Researcher: The starting design is an 82-residue minibinder against a thioesterase domain-containing protein from Saccharopolyspora.

Target: MTSALASLLVPIKRGTGPLSVVLPPAGGGVGPCLGAAAHLARRGPVQGVRASGLMAGEEPDTEVAAMVERYWAALEPLGAPSVLFGWSLGGSLAWELALRYAELGRRPAVVMVDSPAVAEPVPDDQRDHLRDLIAGGTDDEAVRATTDAHITAASGYQARQCYPGPALLVACRRENPAHAAAWRDLAGHLRIAEVDCGHFEVLASPHLAAVLGHLDEFLNSLEEA

Starting design: NAKELKKKVKELIKEGLEKGEEHKSILDEVFFELKKNGINIEVEDGFIDLDVDEKNSKALEKLKAVFELLVKLFDAYKKEQQ

This is the structural model for those sequences.
Amino acid sequence: MTSALASLLVPIKRGTGPLSVVLPPAGGGVGPCLGAAAHLARRGPVQGVRASGLMAGEEPDTEVAAMVERYWAALEPLGAPSVLFGWSLGGSLAWELALRYAELGRRPAVVMVDSPAVAEPVPDDQRDHLRDLIAGGTDDEAVRATTDAHITAASGYQARQCYPGPALLVACRRENPAHAAAWRDLAGHLRIAEVDCGHFEVLASPHLAAVLGHLDEFLNSLEEA
Amino acid sequence: NAKELKKKVKELIKEGLEKGEEHKSILDEVFFELKKNGINIEVEDGFIDLDVDEKNSKALEKLKAVFELLVKLFDAYKKEQQ
Repeated sequence: MTSALASLLVPIKRGTGPLSVVLPPAGGGVGPCLGAAAHLARRGPVQGVRASGLMAGEEPDTEVAAMVERYWAALEPLGAPSVLFGWSLGGSLAWELALRYAELGRRPAVVMVDSPAVAEPVPDDQRDHLRDLIAGGTDDEAVRATTDAHITAASGYQARQCYPGPALLVACRRENPAHAAAWRDLAGHLRIAEVDCGHFEVLASPHLAAVLGHLDEFLNSLEEA
Repeated sequence: NAKELKKKVKELIKEGLEKGEEHKSILDEVFFELKKNGINIEVEDGFIDLDVDEKNSKALEKLKAVFELLVKLFDAYKKEQQ
């Protein structure tokens, strides 16, 4: 593993036991997922992945396929995780990475929190608002540029391949129900749970507790099977 | 609150860099501030071992607010070690 690839790993918790990997949403940082990461850390080590473009000398990826290749290169040397977790775009990335592990005969559990199977292009007049929601009004130009690149990359994303391993979709009730239908067509073993909230509220209090409860039920069911 | 902690962490990093402090020293100052807020971080052999109670929503929101600053500072520290 080269030093540049290793720098994309954000080692949240060391330890023994089943490895969990947390993929970044648009914007490229795993900060929004830290509650879930801390929870997963009770089961075993946790590795986060951050996007390219956040550090000096880096360029952001503008295509989901490029993100998948880059994150695969960083993750492959670690061996297959037990859990791939992501929120929003991060869950779609977790799905795409799970397909890579499936080619190697491995079947990590995929946890997708309100992630699109089909993402429509963002209208030009809504792009600034979305960037502010994702980036939180930061004045960090690298974060803003990376967020813009990720809005472009996510627009028009469509999951196309079936995954035979276990998957959990946590759906925000206030979001488009077509997401669940599209995932059902692709996932061989899909559990769907709902949380009565919006997309940007789901990993914050008070809704985080419900998400973590669904996560535990899902993961515990895999151990009992 | 999370906004105040973020401002304090930014100030600590800025002042440390302006004074020419080593990145490890700046990290230690930031970790001390985080500990006051229920966030324990230990760095050993280039690894982060983060300890926060995910049920402590105030500590978690504070951590989320400063996390990207921590990742950048840690990246700089690792490059300094090379």

How does it sit?

Modeller: All structures and binding effects here are computed from modelled interfaces, not measured. A binder loop runs along a target strand, with Ile48 and Leu50 forming backbone hydrogen bonds to the target's Pro11 and Ile12. The binder's Glu44 and Asp49 form salt bridges with target Arg14, and its Asp53 and Glu54 with target Arg42. The binder's third helix lies across the target's Val10, Pro32, Leu34, Gly35 and Met55.

Researcher: With that as the baseline, would mutating the binder's Leu60 to Arg and Lys78 to Ser damage the interface?

Modeller: Yes, predicted binding suffers badly. Leu60, in the third helix, rests on the target's Leu34 and Gly35, while arginine only grazes that area. The binder's Asp53 also loses its salt bridge. Lys78 has little contact to give up, so I suspect the charge placed on a nonpolar patch. The baseline stays.

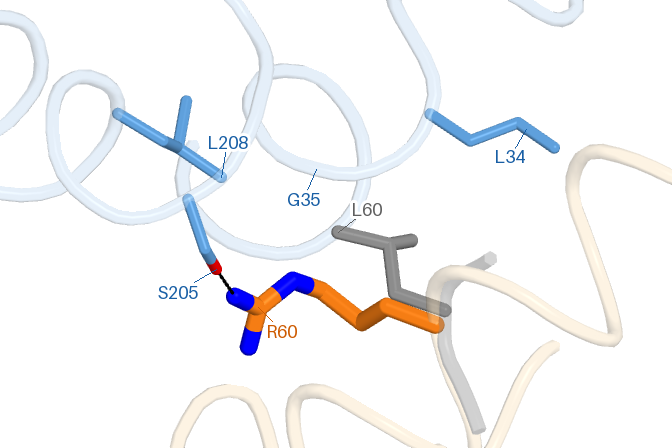
Leu60 to Arg near target Leu34, Gly35, Ser205 and Leu208, with the old side chain gray, the new one orange and target residues blue. In every panel, a dashed line is a polar contact in that particular model; the description keeps to bonds found in a majority of the models.

Researcher: Rank Asp49 to Glu plus Lys72 to Arg against the baseline. Which binds more strongly?

Modeller: Neither; they look equivalent in the predictions. Both mutations preserve charge and keep their salt bridges, to the target's Arg14 and Asp140 respectively. Glu49 loses a hydrogen bond to the Arg14 backbone, while Arg72 gains one to the backbone of target Leu54. Neither is carried forward.

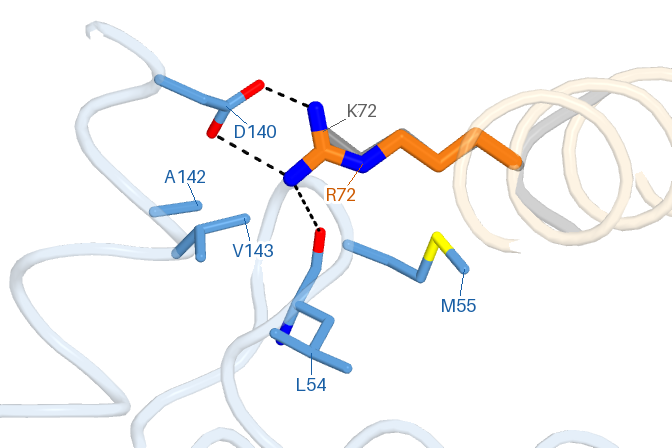
Lys72 to Arg beside target Leu54, Met55 and Asp140.

Researcher: What's the likely effect of Leu60 to Ser with Lys72 to Arg?

Modeller: A large predicted loss in binding. Arg72 retains lysine's contacts, but the small, polar Ser60 has no lasting hold on the target, and the binder's Asp53, Glu54 and Lys64 each lose a contact. Since Arg72 was tolerated in the previous design, losing the leucine is the probable cause.

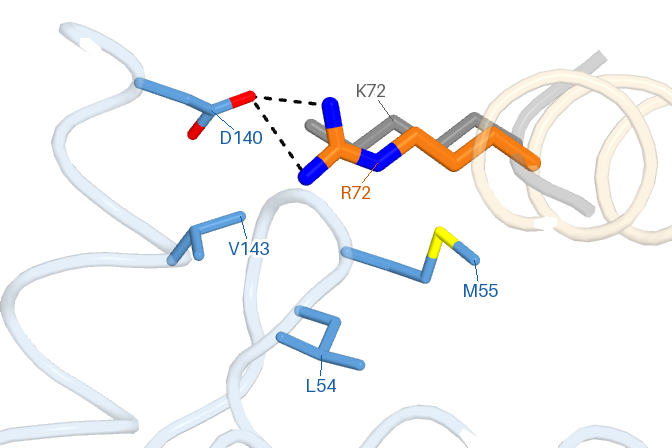
Lys72 to Arg with target Met55, Asp140 and Val143.

Researcher: Does Glu44 to Arg with Lys79 to Glu do anything to binding?

Modeller: Not really, it's predicted to be neutral. Arg44 lies against the target's Arg14, putting like charges where there was a salt bridge, and position 79 loses only a glancing contact. The binder's Glu54 and Val71 gain some packing, which may compensate, or the bridge may simply matter little.

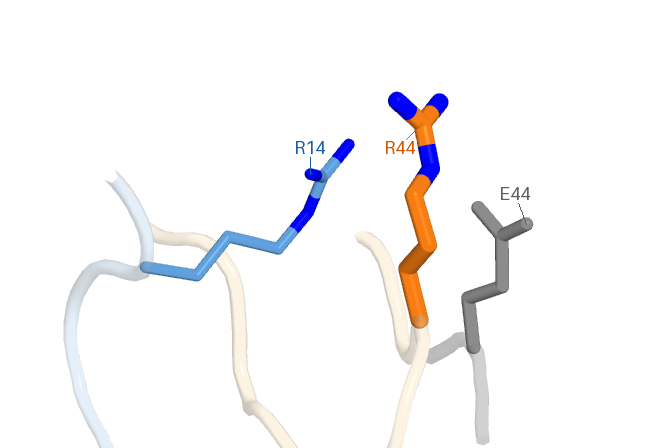
Glu44 to Arg next to target Arg14.

Researcher: Would Val52 to Ala and Glu54 to Asp damage the interface?

Modeller: Yes, binding likely suffers. Loop position 52 just brushes the target's Ala38 either way. The shorter Asp54 keeps its salt bridge to target Arg42 but loses the packing on Gly35 and His39 and the hydrogen bond to His39. The binder's Asp53 loses its bridge too. I can't separate the two mutations' effects.

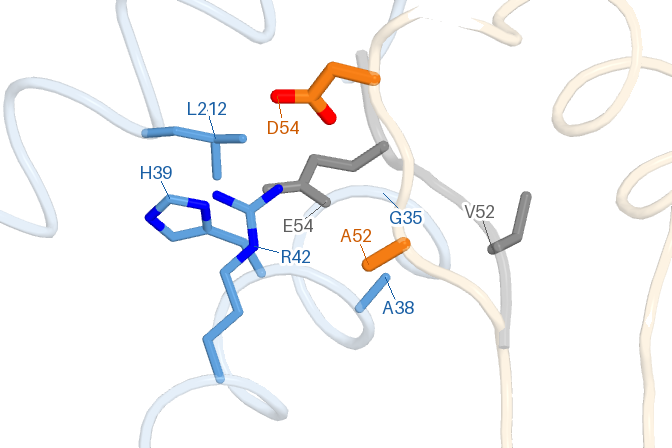
Glu54 to Asp and Val52 to Ala near target Ala38, His39 and Arg42.

Researcher: Which ranks higher, the baseline or Glu54 to Leu plus Lys72 to Gln?

Modeller: The baseline is predicted to bind more strongly. Leucine still packs on the target's Gly35 and His39, but cannot hydrogen-bond to His39 or pair with Arg42. Gln72 stays on target Met55, with a hydrogen bond to Asp140 replacing the salt bridge. Losing complementary charges at both sites plausibly explains the drop.

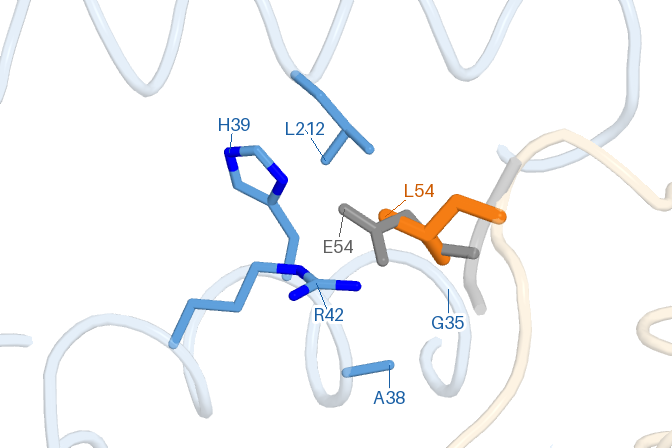
Glu54 to Leu facing target Gly35, His39 and Arg42.

Researcher: What should I expect from Ser57 to Gln with Lys64 to Tyr?

Modeller: Likely a loss in binding. Gln57 gains packing and a hydrogen bond with the target's Ser205. Tyr64 covers target Gly31 and Pro32, but gives up lysine's hydrogen bond to the Leu203 backbone, and the binder's Leu60 slips off target Leu34. Those losses may outweigh the gains.

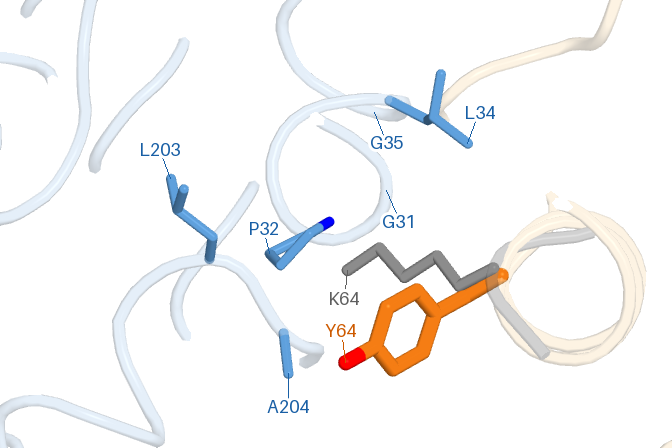
Lys64 to Tyr near target Gly31, Pro32 and Leu203.

Researcher: Does Leu50 to Pro with Val71 to Arg change binding at all?

Modeller: Yes, it is predicted to weaken it greatly, and no reliable bound arrangement emerges. In the baseline, Leu50 packs on the target's Ile12 and pairs with its backbone. Proline has no backbone NH to donate and restricts the loop's shape, while Arg71 brings a bulky charge near target Val10 and Arg50. Either could be responsible.

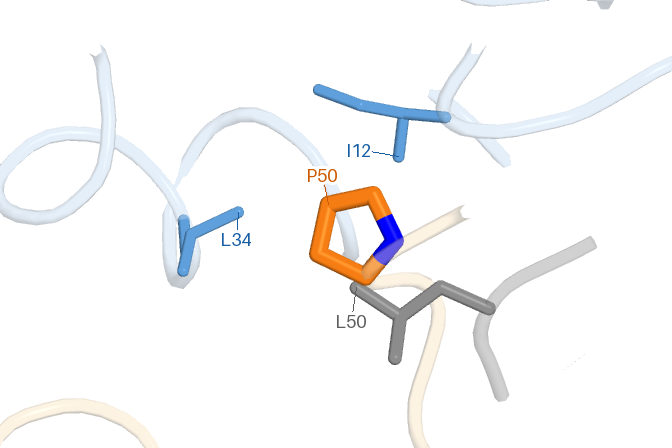
Leu50 to Pro, laid onto the baseline's pose, with target Ile12 and Leu34.

Researcher: Would Phe47 to Trp and Asp75 to Val harm the interface?

Modeller: No, they likely benefit binding. Phe47 packs only on the target's Arg14, whereas the broader tryptophan ring spans Pro11, Lys13 and Arg14. Val75 sits on target Met55 as aspartate did, and is a more natural partner for that nonpolar side chain. The binder's Asp45 also gains a salt bridge to Arg14, and Asp49 a backbone hydrogen bond to target Ile12. Either mutation could contribute, and both enter the new baseline.

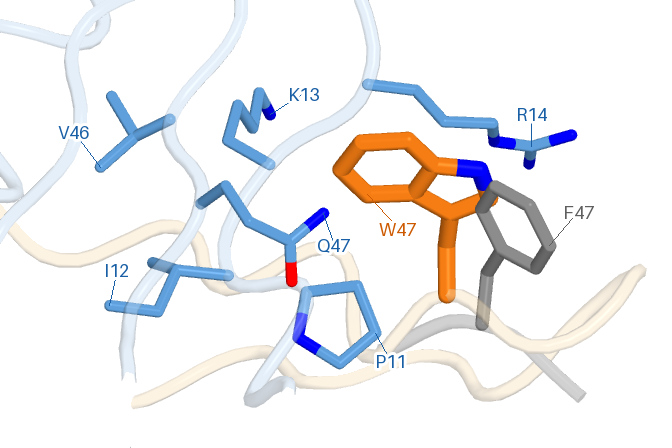
Phe47 to Trp along target Pro11, Lys13 and Arg14.

Researcher: How does Glu54 to His plus Val75 to Phe rank against this baseline?

Modeller: The baseline has the stronger predicted binding. His54 touches only the target's Leu212, losing glutamate's contacts with Gly35, His39 and Arg42. Phe75 keeps target Met55 and adds Ser7, although the binder's Gln82 loses its hydrogen bond to target Ser3. Removing the acid again looks costly, but phenylalanine may share the blame.

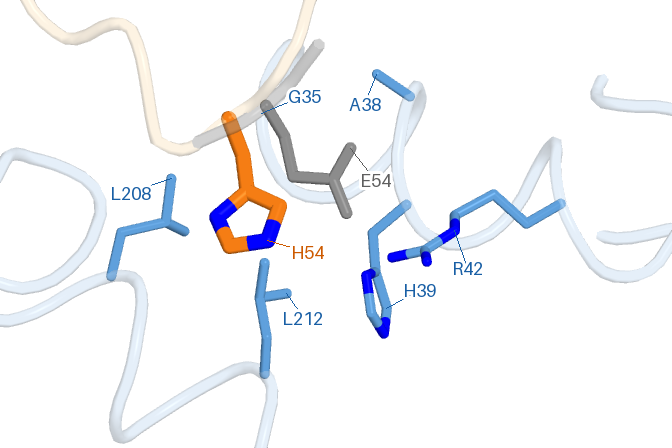
Glu54 to His near target His39, Arg42 and Leu212.

Researcher: What's the likely effect of Leu50 to Glu with Phe67 to Leu?

Modeller: A large predicted loss, with no trustworthy placement of the binder. Glutamate puts a charge where Leu50 meets the target's Ile12, and leucine shrinks the side chain covering target Val10 and Leu34. Both could undermine the hydrophobic center of the interface.

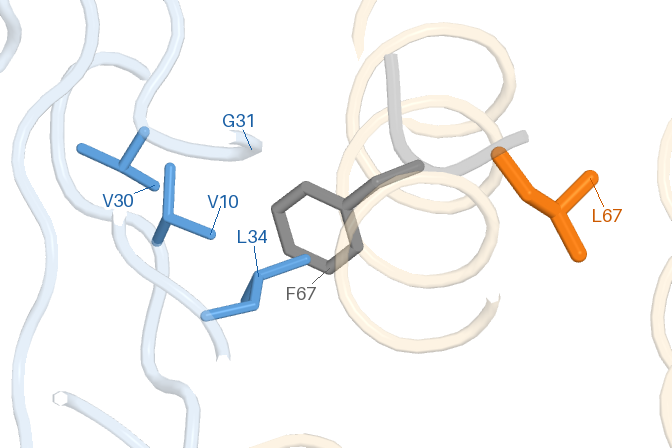
Phe67 to Leu, laid onto the baseline's pose, with target Val10, Val30, Gly31 and Leu34.

Researcher: Does Gly46 to Lys with Phe74 to Arg affect binding?

Modeller: Yes, it likely weakens it. Arg74 still packs on the target's Pro11, as phenylalanine did, and Lys46 finds no stable partner. However, the binder's Ile48 and Asp49 lose their backbone hydrogen bonds to the target strand. Perhaps the loop needs glycine's flexibility, or the aromatic ring helps hold it in place.

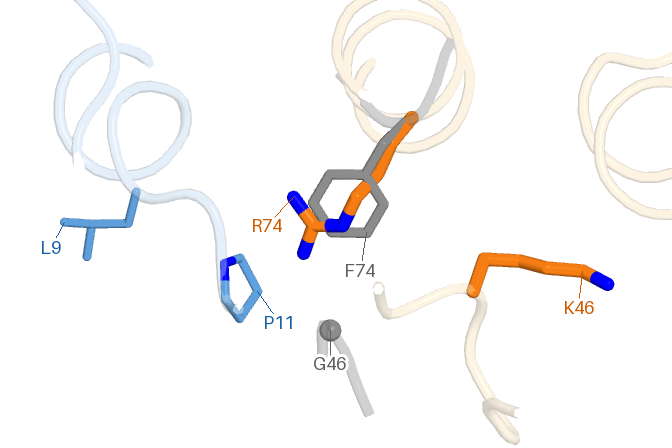
Phe74 to Arg and Gly46 to Lys beside target Leu9 and Pro11.

Researcher: Would Leu50 to Asp and Lys64 to Ala damage the interface?

Modeller: Yes, predicted binding suffers severely, and the binder's position becomes uncertain. Aspartate is a poor match for the target's Ile12, and alanine is too short to reproduce lysine's contacts with target Pro32 and Leu203. Proline, glutamate and aspartate at 50 have each accompanied this result, which implicates the loss of leucine, though always with a second mutation present.

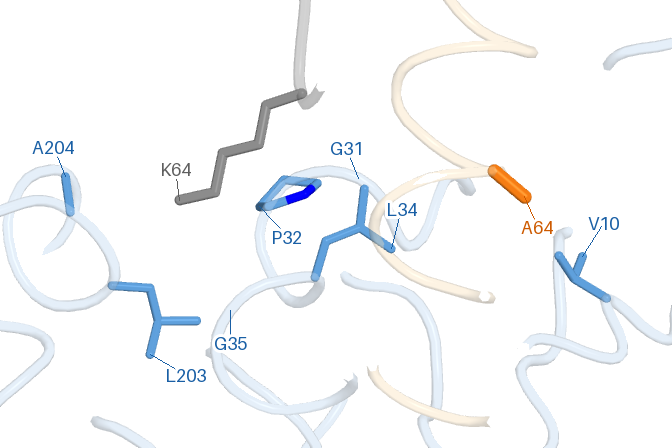
Lys64 to Ala, laid onto the baseline's pose, near target Pro32, Leu34 and Leu203.

Researcher: Rank Asp49 to Leu plus Val75 to Phe against the baseline.

Modeller: The baseline is expected to bind more strongly. Leu49 packs on the target's Arg14 but loses the salt bridge and the hydrogen bonds to the Ile12 and Arg14 backbones. Phe75 spreads over target Ser7, Val10 and Met55, and Gln82 in the binder again lets go of target Ser3. The lost polar contacts may matter, though both designs with Phe75 fall behind.

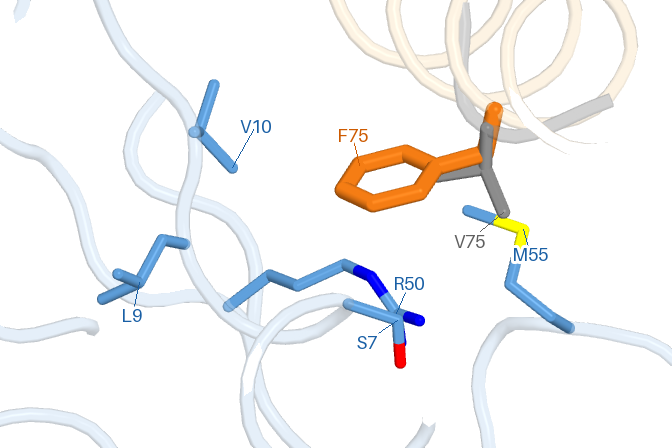
Val75 to Phe among target Ser7, Val10 and Met55.

Researcher: What would Glu44 to Gln with Glu68 to Asp do?

Modeller: Likely no real change in binding. Gln44 exchanges its salt bridge with the target's Arg14 for a hydrogen bond. The shorter Asp68, in the third helix, loses a hydrogen bond to the backbone of target Gly31. Neither original contact appears essential, and the baseline stays.

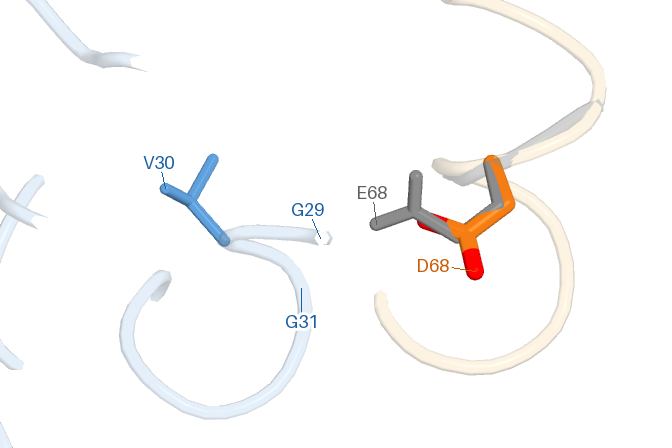
Glu68 to Asp beside target Gly29, Val30 and Gly31.

Researcher: Does Glu44 to Gln with Ile48 to Trp do anything to binding?

Modeller: Not really, the prediction is neutral. Trp48 keeps its backbone hydrogen bond to the target's Pro11 and extends its packing to Val10 and Ile12. Meanwhile Gln44 scarcely reaches target Arg14, and the binder's Asp49 loses its backbone bond to Ile12. Gains and losses may cancel, so neither mutation is kept.

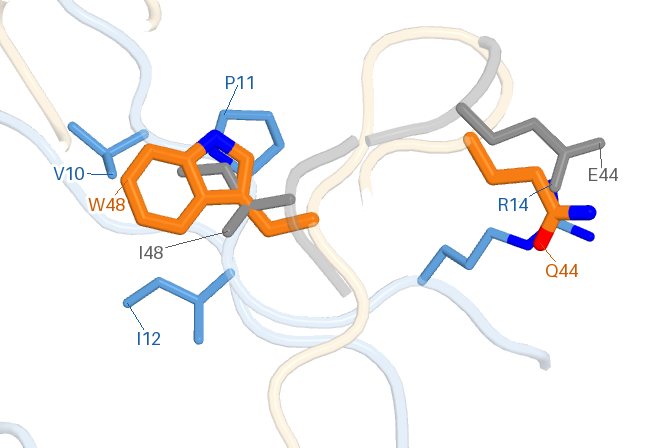
Ile48 to Trp and Glu44 to Gln with target Val10, Pro11, Ile12 and Arg14.

Researcher: Would Asp49 to Asn and Phe67 to Trp hurt the interface?

Modeller: No, binding is predicted to improve. Trp67 retains the target's Val10 and Leu34 and also reaches Ile12, Val30 and Gly31, although the binder's Leu60 no longer packs on Leu34. Asn49 gives up its salt bridge and packing with target Arg14 but, unlike leucine, keeps both hydrogen bonds to the target backbone. Fuller coverage of the nonpolar patch is a plausible reason, though the mutations come together. Both join the baseline.

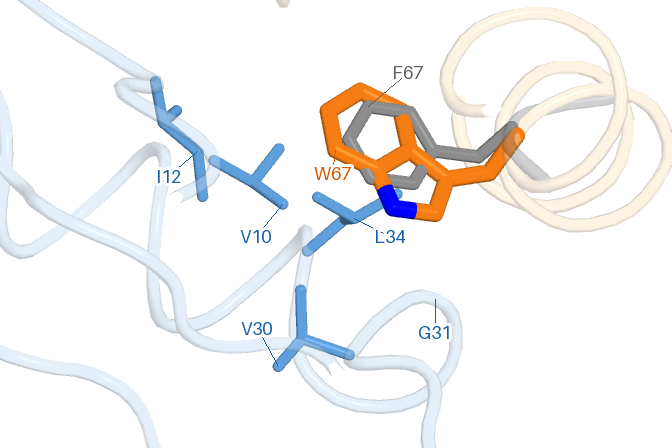
Phe67 to Trp against target Val10, Ile12, Val30, Gly31 and Leu34.

Researcher: Which binds more strongly, this baseline or Glu54 to Asp plus Glu68 to Lys?

Modeller: Neither; the predictions look equivalent. This time Asp54 keeps all of glutamate's contacts, including the target's His39 and Arg42, so the shorter acid can fit in this setting. Lys68 reaches target Val143 and hydrogen-bonds to the Gly27 backbone, while the binder's Lys64 loses its bond to target Leu203. The baseline stays.

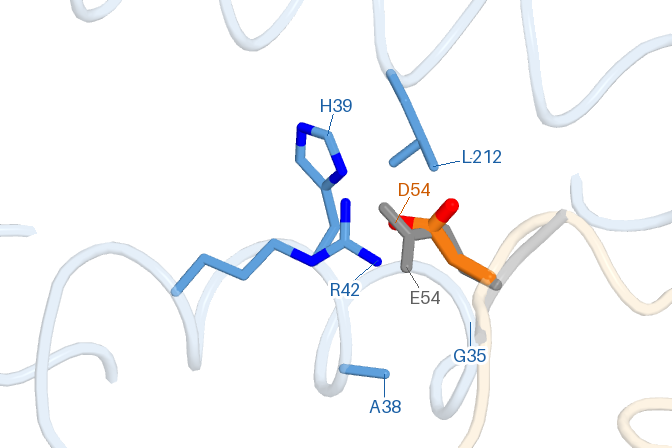
Glu54 to Asp facing target Gly35, His39, Arg42 and Leu212.

Researcher: Which design comes out best overall?

Modeller: The one carrying Phe47 to Trp, Asp49 to Asn, Phe67 to Trp and Asp75 to Val. It has a confidently modelled interface and better predicted binding than the starting design.

Final design: NAKELKKKVKELIKEGLEKGEEHKSILDEVFFELKKNGINIEVEDGWINLDVDEKNSKALEKLKAVWELLVKLFVAYKKEQQ

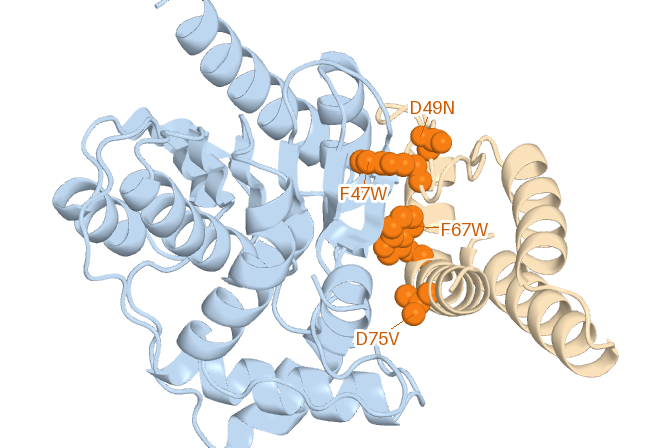
The whole final complex, with the target pale blue, the binder pale orange and side chains that differ from the start as orange spheres.

Researcher: What does this target want from a binder?

Modeller: The predictions favor a hydrophobic center, with binder Leu50 on target Ile12, Leu60 near Gly35, Leu63 on Leu34, and a large aromatic at 67 spanning Val10 to Leu34. They also favor a loop at binder positions 48 to 50 that pairs with the target strand's backbone, with tryptophan at 47 and a hydrogen-bonding side chain such as asparagine at 49.

Around that center, they favor an acid at binder position 54 for target His39 and Arg42, lysine at 64 for Pro32 and Leu203, a positive charge at 72 for Asp140, and valine at 75 on Met55. Binder positions 44 and 68 look tolerant.

The changes to avoid in the binder are proline or an acid at 50, a polar or charged residue at 60, loss of the acid at 54, and anything that unpairs the loop from the strand. Phenylalanine at 75 and replacing Gly46 and Phe74 together also look unfavorable. Because every design changes two residues, each of these preferences is an inference.